# A minibinder for the acidic surface of TsaE

An acidic protein surface poses a chemical problem: its carboxylates are well solvated, and a binder must repay any water it displaces with hydrogen bonds, salt bridges or close packing. The site studied here, on the bacterial tRNA threonylcarbamoyladenosine biosynthesis protein TsaE, mixes such acids with a tyrosine and exposed backbone. All structures and binding outcomes below were computed, and none was measured.

Target sequence: MTERRNVNVRQTTETPEETAALGESLAEGLTPGDVVGLVGELGAGKTCFVKGVAAGLGVAGYVKSPSYTVINVYEGGRLPLYHIDLYRVSSSADFDSIGLEEYIYSEGISVIEWVDNVVGLESDCTVIVTLKYAEAEGAREIKIERVKSKE

Starting 73-residue binder: SKVTRNDMRIIMRHLKKSPGMQELYRLFRRAREEGTRESRLEFIDRVERVYEESGIDSPEVARAIRDMRRRVQ

The two are predicted to dock like this:
């Protein structure tokens, strides 16, 4: 019926499990072709969040950041999950060679770590998730926004 | 007025194996970022060229091109 509760959220998490739970909740509202961009410092919880998204999609098995391979593909859930990590992308030429369009304009779900490493790529996202360290030890501030201009 | 994600999804469904898709994606991003009539037309013109050169007969792509041009007018 109505599933919009999973976006436009600002929340502080205290543990990795809470961060993953937000990813799981977001996944309940994801539909074919959704592109989730993750912005945050190293260690802020991006991969933990992706594990949550994978769980929410019903992906079985181990989810790990694809830092060397750039893209890992996970099947077996209700939609294909493309886990993309742009940490090592340092130039527009490197980015252009990845062929990302094959994934982000497909019927699967793309989740892109370090999406802000590529100028303009955020405009291809349908959801932006920002993860920041918070004041308390172990805490994170997480903001999840549906982006209207991607329609 | 804009070129949309759905426009690109239709294009990818039919043309993803065609030569020139990397450049086409670059023009798509530029058209969305700049938002000018000129950048949108450059993208649309390139889609049409890739489609014509592909040899693919897709009413869906043809309609998408026509609809994008109409929105720019």
């Amino acid at each position: 019926m109505t599933e919009r509760r999973n976006v436009n959220v600002r929340q502080t998490t205290e543990t990795p499990e809470e961060t993953a739970a937000l990813g799981e909740s977001l996944a309940e509202g994801l539909t074919p072709g959704d592109v989730v961009g993750l912005v945050g410092e190293l260690g802020a919880g991006k991969t933990c969040f992706v594990k949550g998204v994978a769980a929410g999609l019903g992906v079985a098995g181990y989810v790990k950041s694809p830092s060397y391979t750039v893209i890992n593909v996970y099947e077996g859930g209700r939609l294909p999950l493309y886990h993309i990590d742009l940490y090592r992308v340092s130039s527009s030429a490197d980015f252009d060679s990845i062929g990302l369009e094959e994934y982000i304009y497909s019927e699967g779900i793309s989740v892109i770590e370090w999406v802000d490493n590529v100028v303009g790529l955020e405009s291809d996202c349908t959801v932006i998730v920002t993860l920041k360290y918070a004041e308390a030890e172990g805490a994170r501030e997480i903001k999840i926004e549906r982006v209207k201009s991607k329609e | 007025s804009k070129v949309t994600r759905n426009d690109m999804r239709i294009i990818m469904r039919h043309l993803k194996k065609s030569p020139g898709m990397q450049e086409l994606y670059r023009l798509f991003r530029r058209a969305r970022e700049e938002g000018t009539r000129e950048s949108r037309l450059e993208f649309i013109d390139r889609v049409e060229r890739v489609y014509e050169e592909s040899g693919i007969d897709s009413p869906e792509v043809a309609r998408a091109i026509r609809d994008m041009r109409r929105r720019v007018q």

In the starting model, binder helix 1 lay against the target's Y105 and E107, while helix 2 reached its F95, D96, E101, Y105 and D124. Each mutant was built from the best design so far and compared with it. Edited positions always belong to the binder.

## Helix 1 against the target's Y105

The first mutant combined R to M at position 5 with R to Y at position 9. R5 had hydrogen-bonded to the backbone of target G33, I104 and D124 and rested on Y105 and T126. R9 had touched Y105 and formed a salt bridge with target E107. The mutant underperformed in silico and was dropped. No reliable bound arrangement emerged, so its contacts could not be read. Losing the arginines' charge and hydrogen-bond donors was a plausible cause, though the edits were not tested separately.

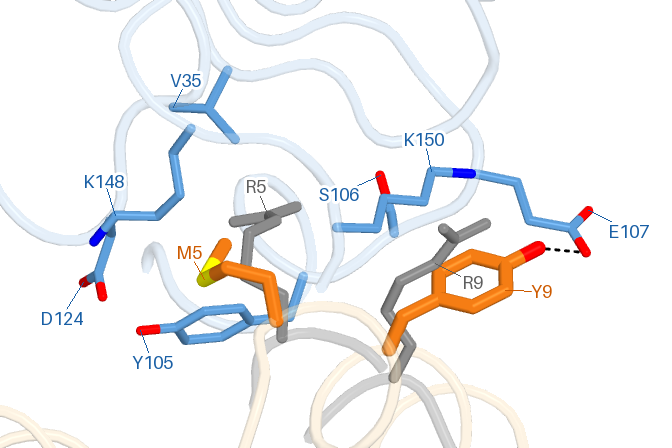
R to M at position 5 and R to Y at position 9 near target Y105, E107 and D124, with old side chains gray, new ones orange and target residues blue. Throughout, dashed lines are the polar contacts of just the one model drawn; some don't hold up in repeat predictions, and the text doesn't count them.

## Helix 2 and its surroundings

K to G at position 17, in the loop before helix 2, came with R to W at position 40, in helix 3. Neither original residue had held a steady contact with the target. The pair was predicted to stabilize the complex and was carried forward. The new residues also stayed clear, but the interface shifted: binder K16 settled against target E102, and binder R29 packed against D96 and paired with E101. Binder Y25 let go of target F95, I104 and Y105. A more flexible loop may have allowed this, but neither edit could be credited alone.

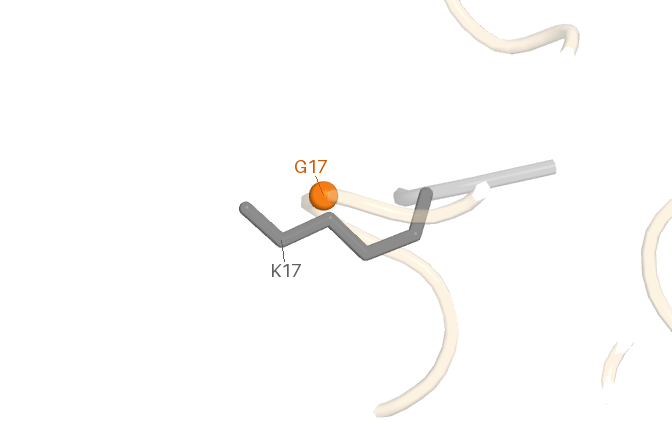
K to G at position 17, with no target residue close enough to draw.

Next came Y to L at position 25 and R to A at position 26. Y25 had been lying against target G99 and E101, while R26 only grazed D96. This mutant outperformed in silico and became the best design so far. L25 kept the E101 contact, and A26 made none. Binder R9 gained a hydrogen bond to the backbone of target P32, and binder R29 left F95. Perhaps leucine covered the hydrocarbon part of E101 with less bulk, although the alanine may also have contributed.

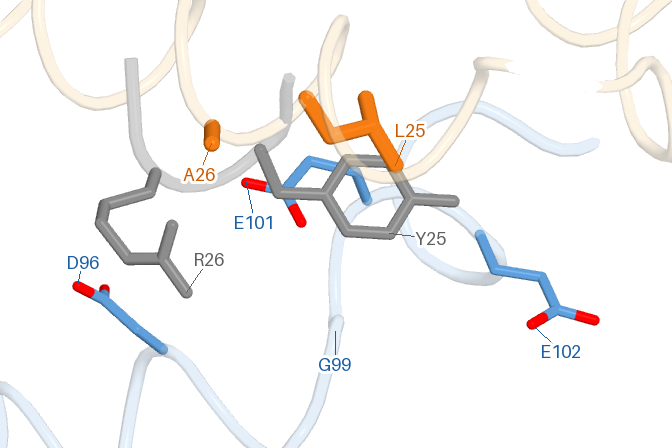
Y to L at position 25 and R to A at position 26 beside target D96, G99, E101 and E102.

E to R at position 33, in helix 2, was paired with E to R at position 52, in helix 3. Both glutamates had lacked a stable target contact. The edits were predicted to boost binding, and both were kept. Binder R33 formed a salt bridge with target D96, whereas R52 made no contact. That bridge was the most direct explanation, but both reversals also made the binder more positive, which should suit an acidic site.

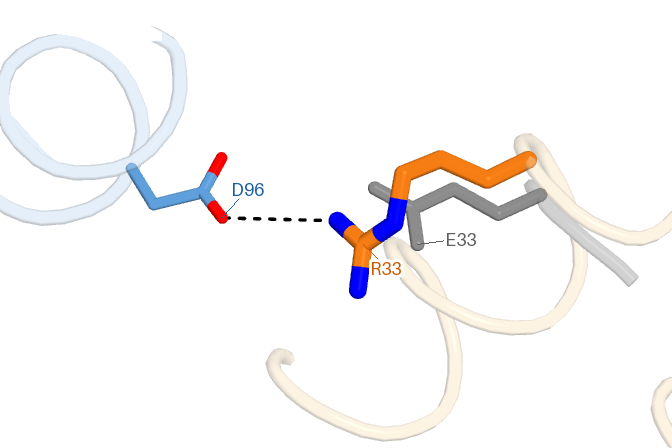
E to R at position 33 with target D96.

The following mutant carried L to A at position 25 and F to V at position 28. L25 had rested on target E101, and F28 on E101 and Y105. A large destabilization of the complex was predicted, and the edits were discarded. The model no longer placed the binder with confidence. Shrinking these neighbors together probably removed too much of the nonpolar surface covering the target's helix.

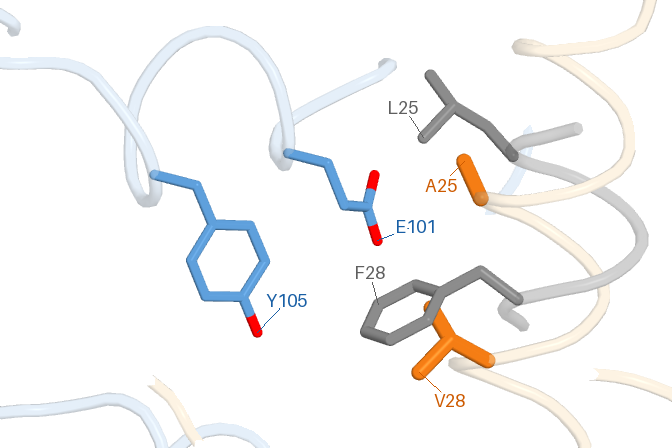
L to A at position 25 and F to V at position 28 near target E101 and Y105.

## Helix 3

R to A at position 46 and R to E at position 49 replaced arginines with no lasting target contact. Predicted binding was essentially unchanged, and the mutant was set aside. Neither replacement reached the target, and binder S1 lost its touch on target E151. Positive charge evidently did not matter equally everywhere.

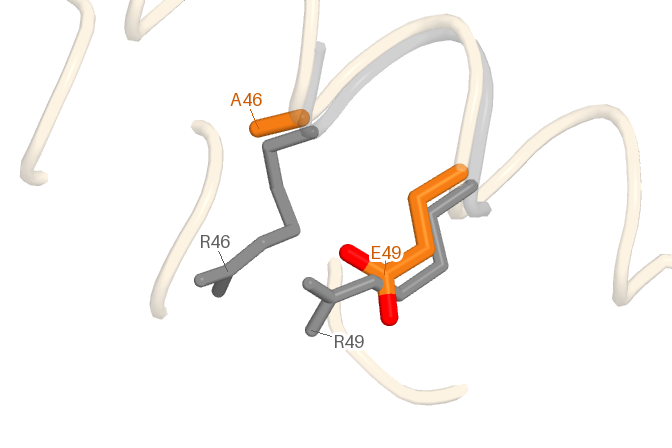
R to A at position 46 and R to E at position 49, with no target residue in drawing range.

Y to H at position 51 was tried alone, on a tyrosine that had not engaged the target. It outperformed in silico and joined the best design so far. H51 made no steady contact either, and binder S1 again left target E151. The contacts did not explain this gain.

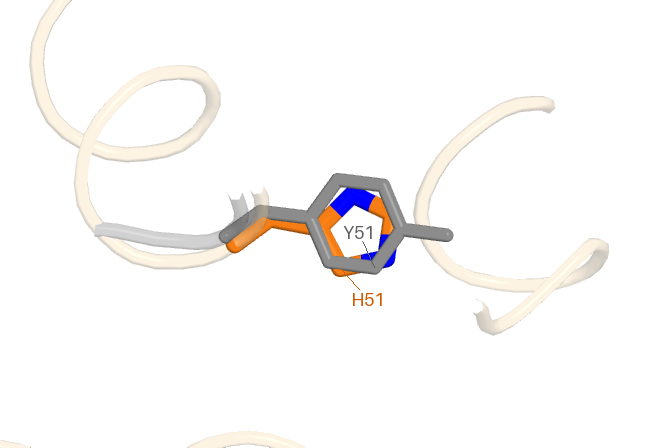
Y to H at position 51, with no target residue near enough to show.

## The target-facing side of helix 1

R to L at position 5 was combined with M to L at position 8. R5 had been bonding to the backbone of target G33, I104 and D124, and both residues had leaned on Y105. The edits were predicted to diminish binding sharply and were rejected. Both leucines still touched Y105, but the backbone hydrogen bonds vanished. Binder R9 and M12 picked up target G33 and E101, respectively, while binder K16 lost its packing on E102 and F28 its packing on E101. Nonpolar contact apparently could not replace arginine's donors, though L8 may have shared the blame.

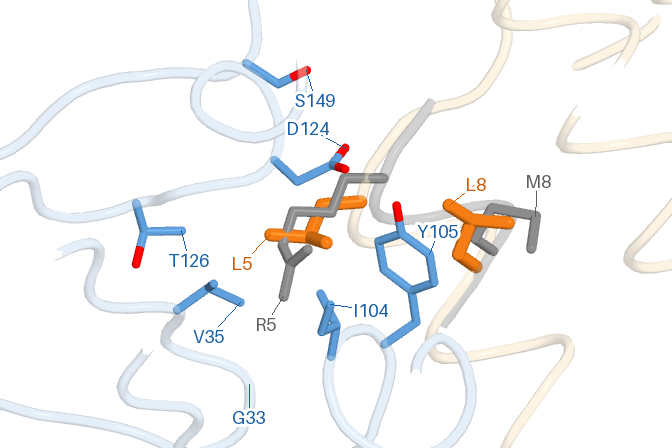
R to L at position 5 and M to L at position 8 among target G33, I104, Y105 and D124.

## The binder's N-terminal region and helix 3

R to A at position 46 returned alongside E to R at position 53, neither site having touched the target steadily. The mutant performed about equally in silico and was not kept. Both new side chains remained unengaged, so an added arginine was no guarantee of a gain.

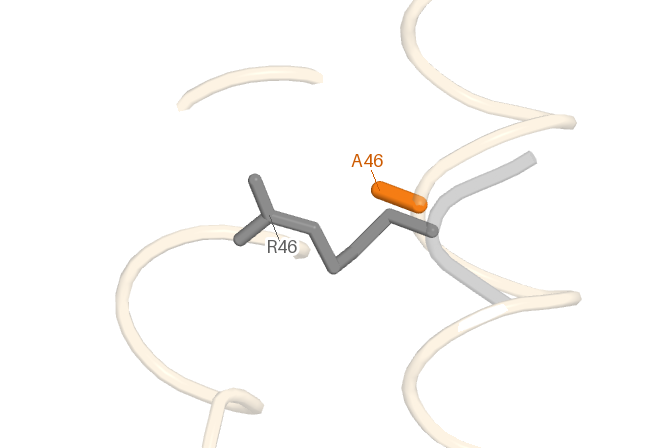
R to A at position 46, with no target residue close enough to draw.

H to Y at position 14 altered a helix 1 residue without a regular target partner. Predicted binding held level, and histidine stayed. The larger ring found no partner either.

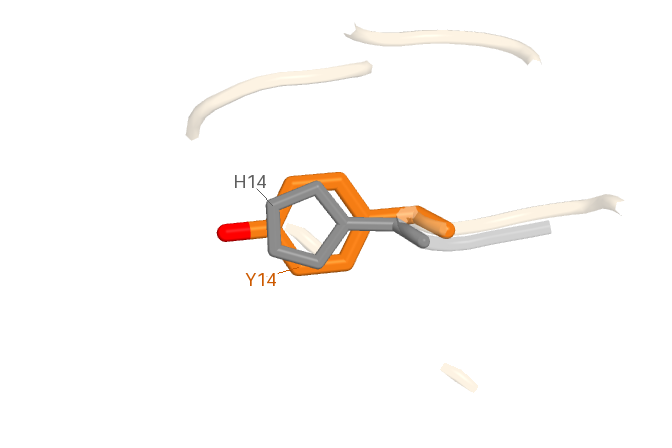
H to Y at position 14, with no target residue in drawing range.

The same H to Y at position 14 was then joined by K to P at position 2, another noncontacting site. The best design so far remained in place, since predicted stability hardly moved. Neither P2 nor Y14 engaged the target.

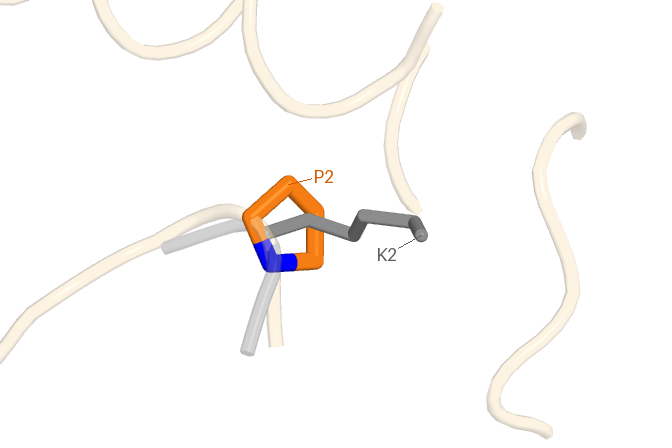
K to P at position 2, with no target residue near enough to show.

E to A at position 42 removed a helix 3 carboxylate that had no steady target contact. It made no clear difference in silico and was left out. A42 was equally uninvolved, suggesting that this charge mattered little to the acidic site.

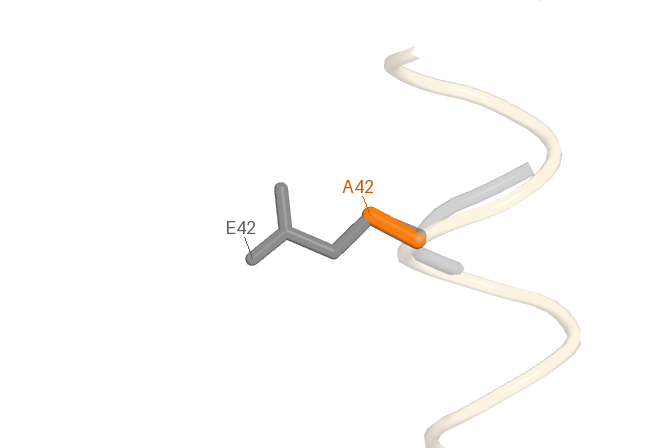
E to A at position 42, with no target residue close enough to draw.

Another mutant united K to P at position 2 with E to A at position 42, both outside the contact surface. The prediction was again neutral, and neither was adopted. No new contact appeared.

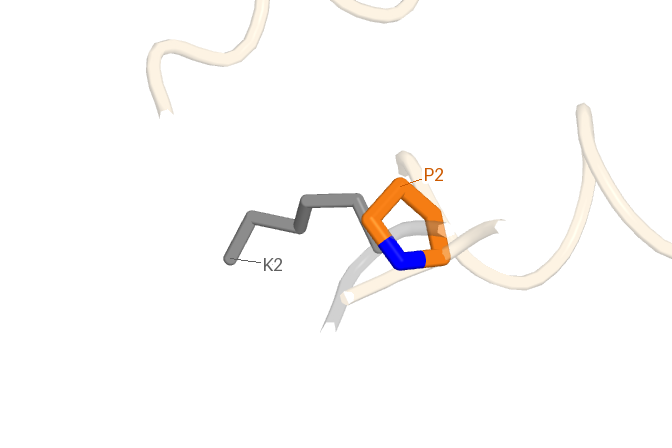
K to P at position 2, with no target residue in drawing range.

D to E at position 7 accompanied E to R at position 53. Neither old side chain had held on to the target. Predicted binding stayed about the same, so the pair was passed over. Even with its longer reach, E7 found no target partner, nor did R53.

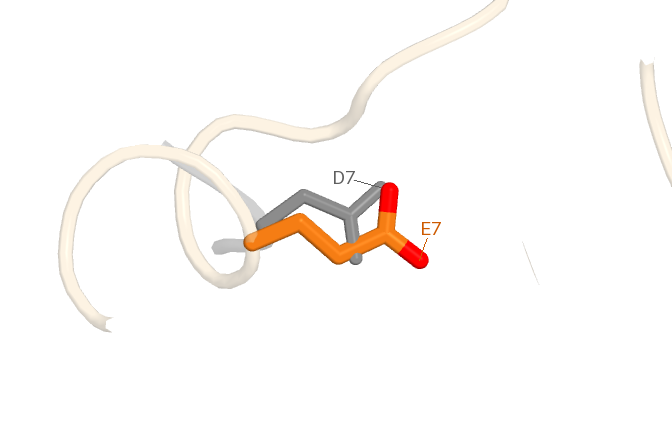
D to E at position 7, with no target residue near enough to show.

## Helices 1 and 2 across the target's E101 and Y105

R to I at position 5 was tested with L to M at position 25. R5 had supplied its backbone hydrogen bonds and Y105 contact, and L25 had covered target E101. The mutant underperformed by a wide margin in silico and was dropped. I5 touched target Y105 and S149 without those hydrogen bonds, and binder R9 lost its salt bridge to E107. Since M25 retained the E101 contact, position 5 was the likelier cause. Methionine, leucine and isoleucine all lack arginine's donors, although each was tried there alongside another edit.

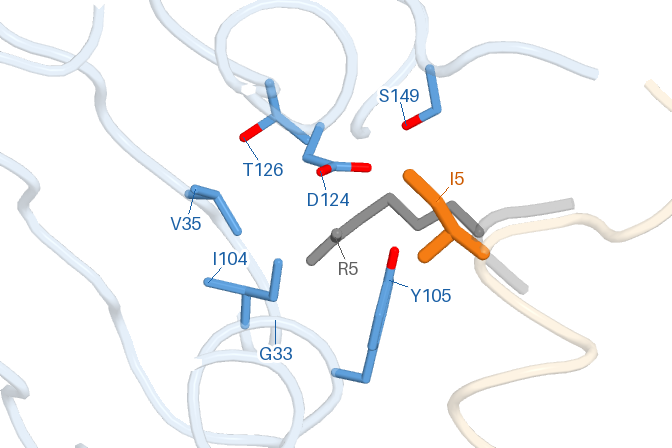
R to I at position 5 among target G33, I104, Y105, D124 and S149.

M to Q at position 12 came with F to W at position 28. M12 had lain against target E102, and F28 against E101 and Y105. The pair was predicted to destabilize the complex strongly and was not retained. Q12 merely brushed E101, E102 and Y105, while W28 kept the phenylalanine's partners. Polar glutamine may have packed less well than methionine, or tryptophan may have been too bulky.

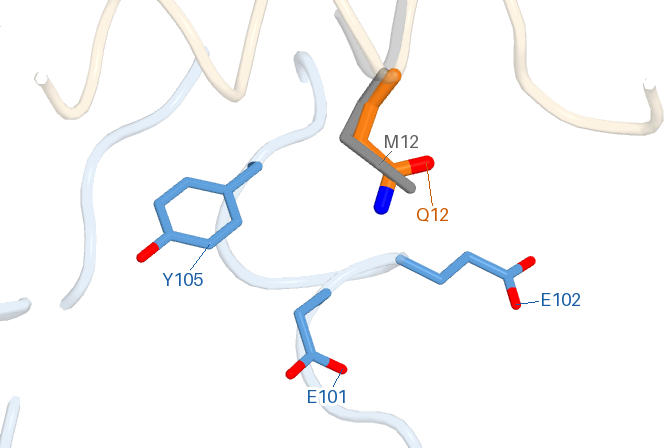
M to Q at position 12 near target E101, E102 and Y105.

## The whole interface

The best design overall was the one completed by H51, which also carried G17, L25, A26, R33, W40 and R52. It far outperformed the starting design in silico, with a confidently predicted interface.

Final sequence: SKVTRNDMRIIMRHLKGSPGMQELLALFRRARREGTRESWLEFIDRVERVHRESGIDSPEVARAIRDMRRRVQ

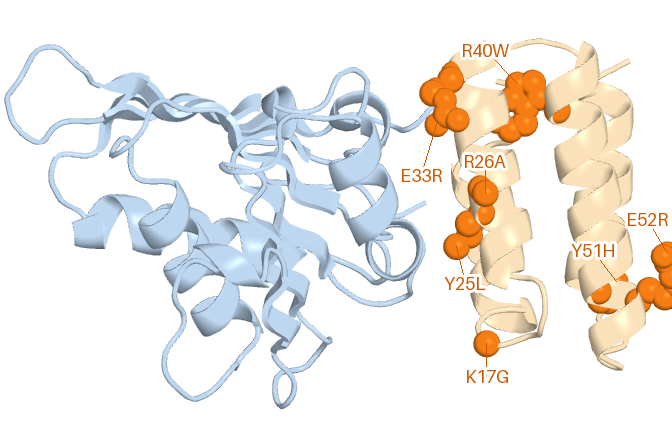
The final complex, with the target pale blue, the binder pale orange and side chains that differ from the start as orange spheres.

The predictions favored arginine at binder position 5, donating hydrogen bonds to the backbone of target G33, I104 and D124. They also favored basic side chains facing the target's acids: binder R9 at E107, K16 at E102, R29 at E101, R32 at D124 and R33 at D96. Between these, the preferred packing came from nonpolar side chains, with binder M8 on target Y105, M12 on E102, L25 on E101 and F28 on both E101 and Y105.

The models argued against nonpolar replacements at position 5, shrinking positions 25 and 28 together, and combining glutamine at 12 with tryptophan at 28. Edits away from the interface were mostly neutral, and the predicted gains they did bring were hard to trace to any contact.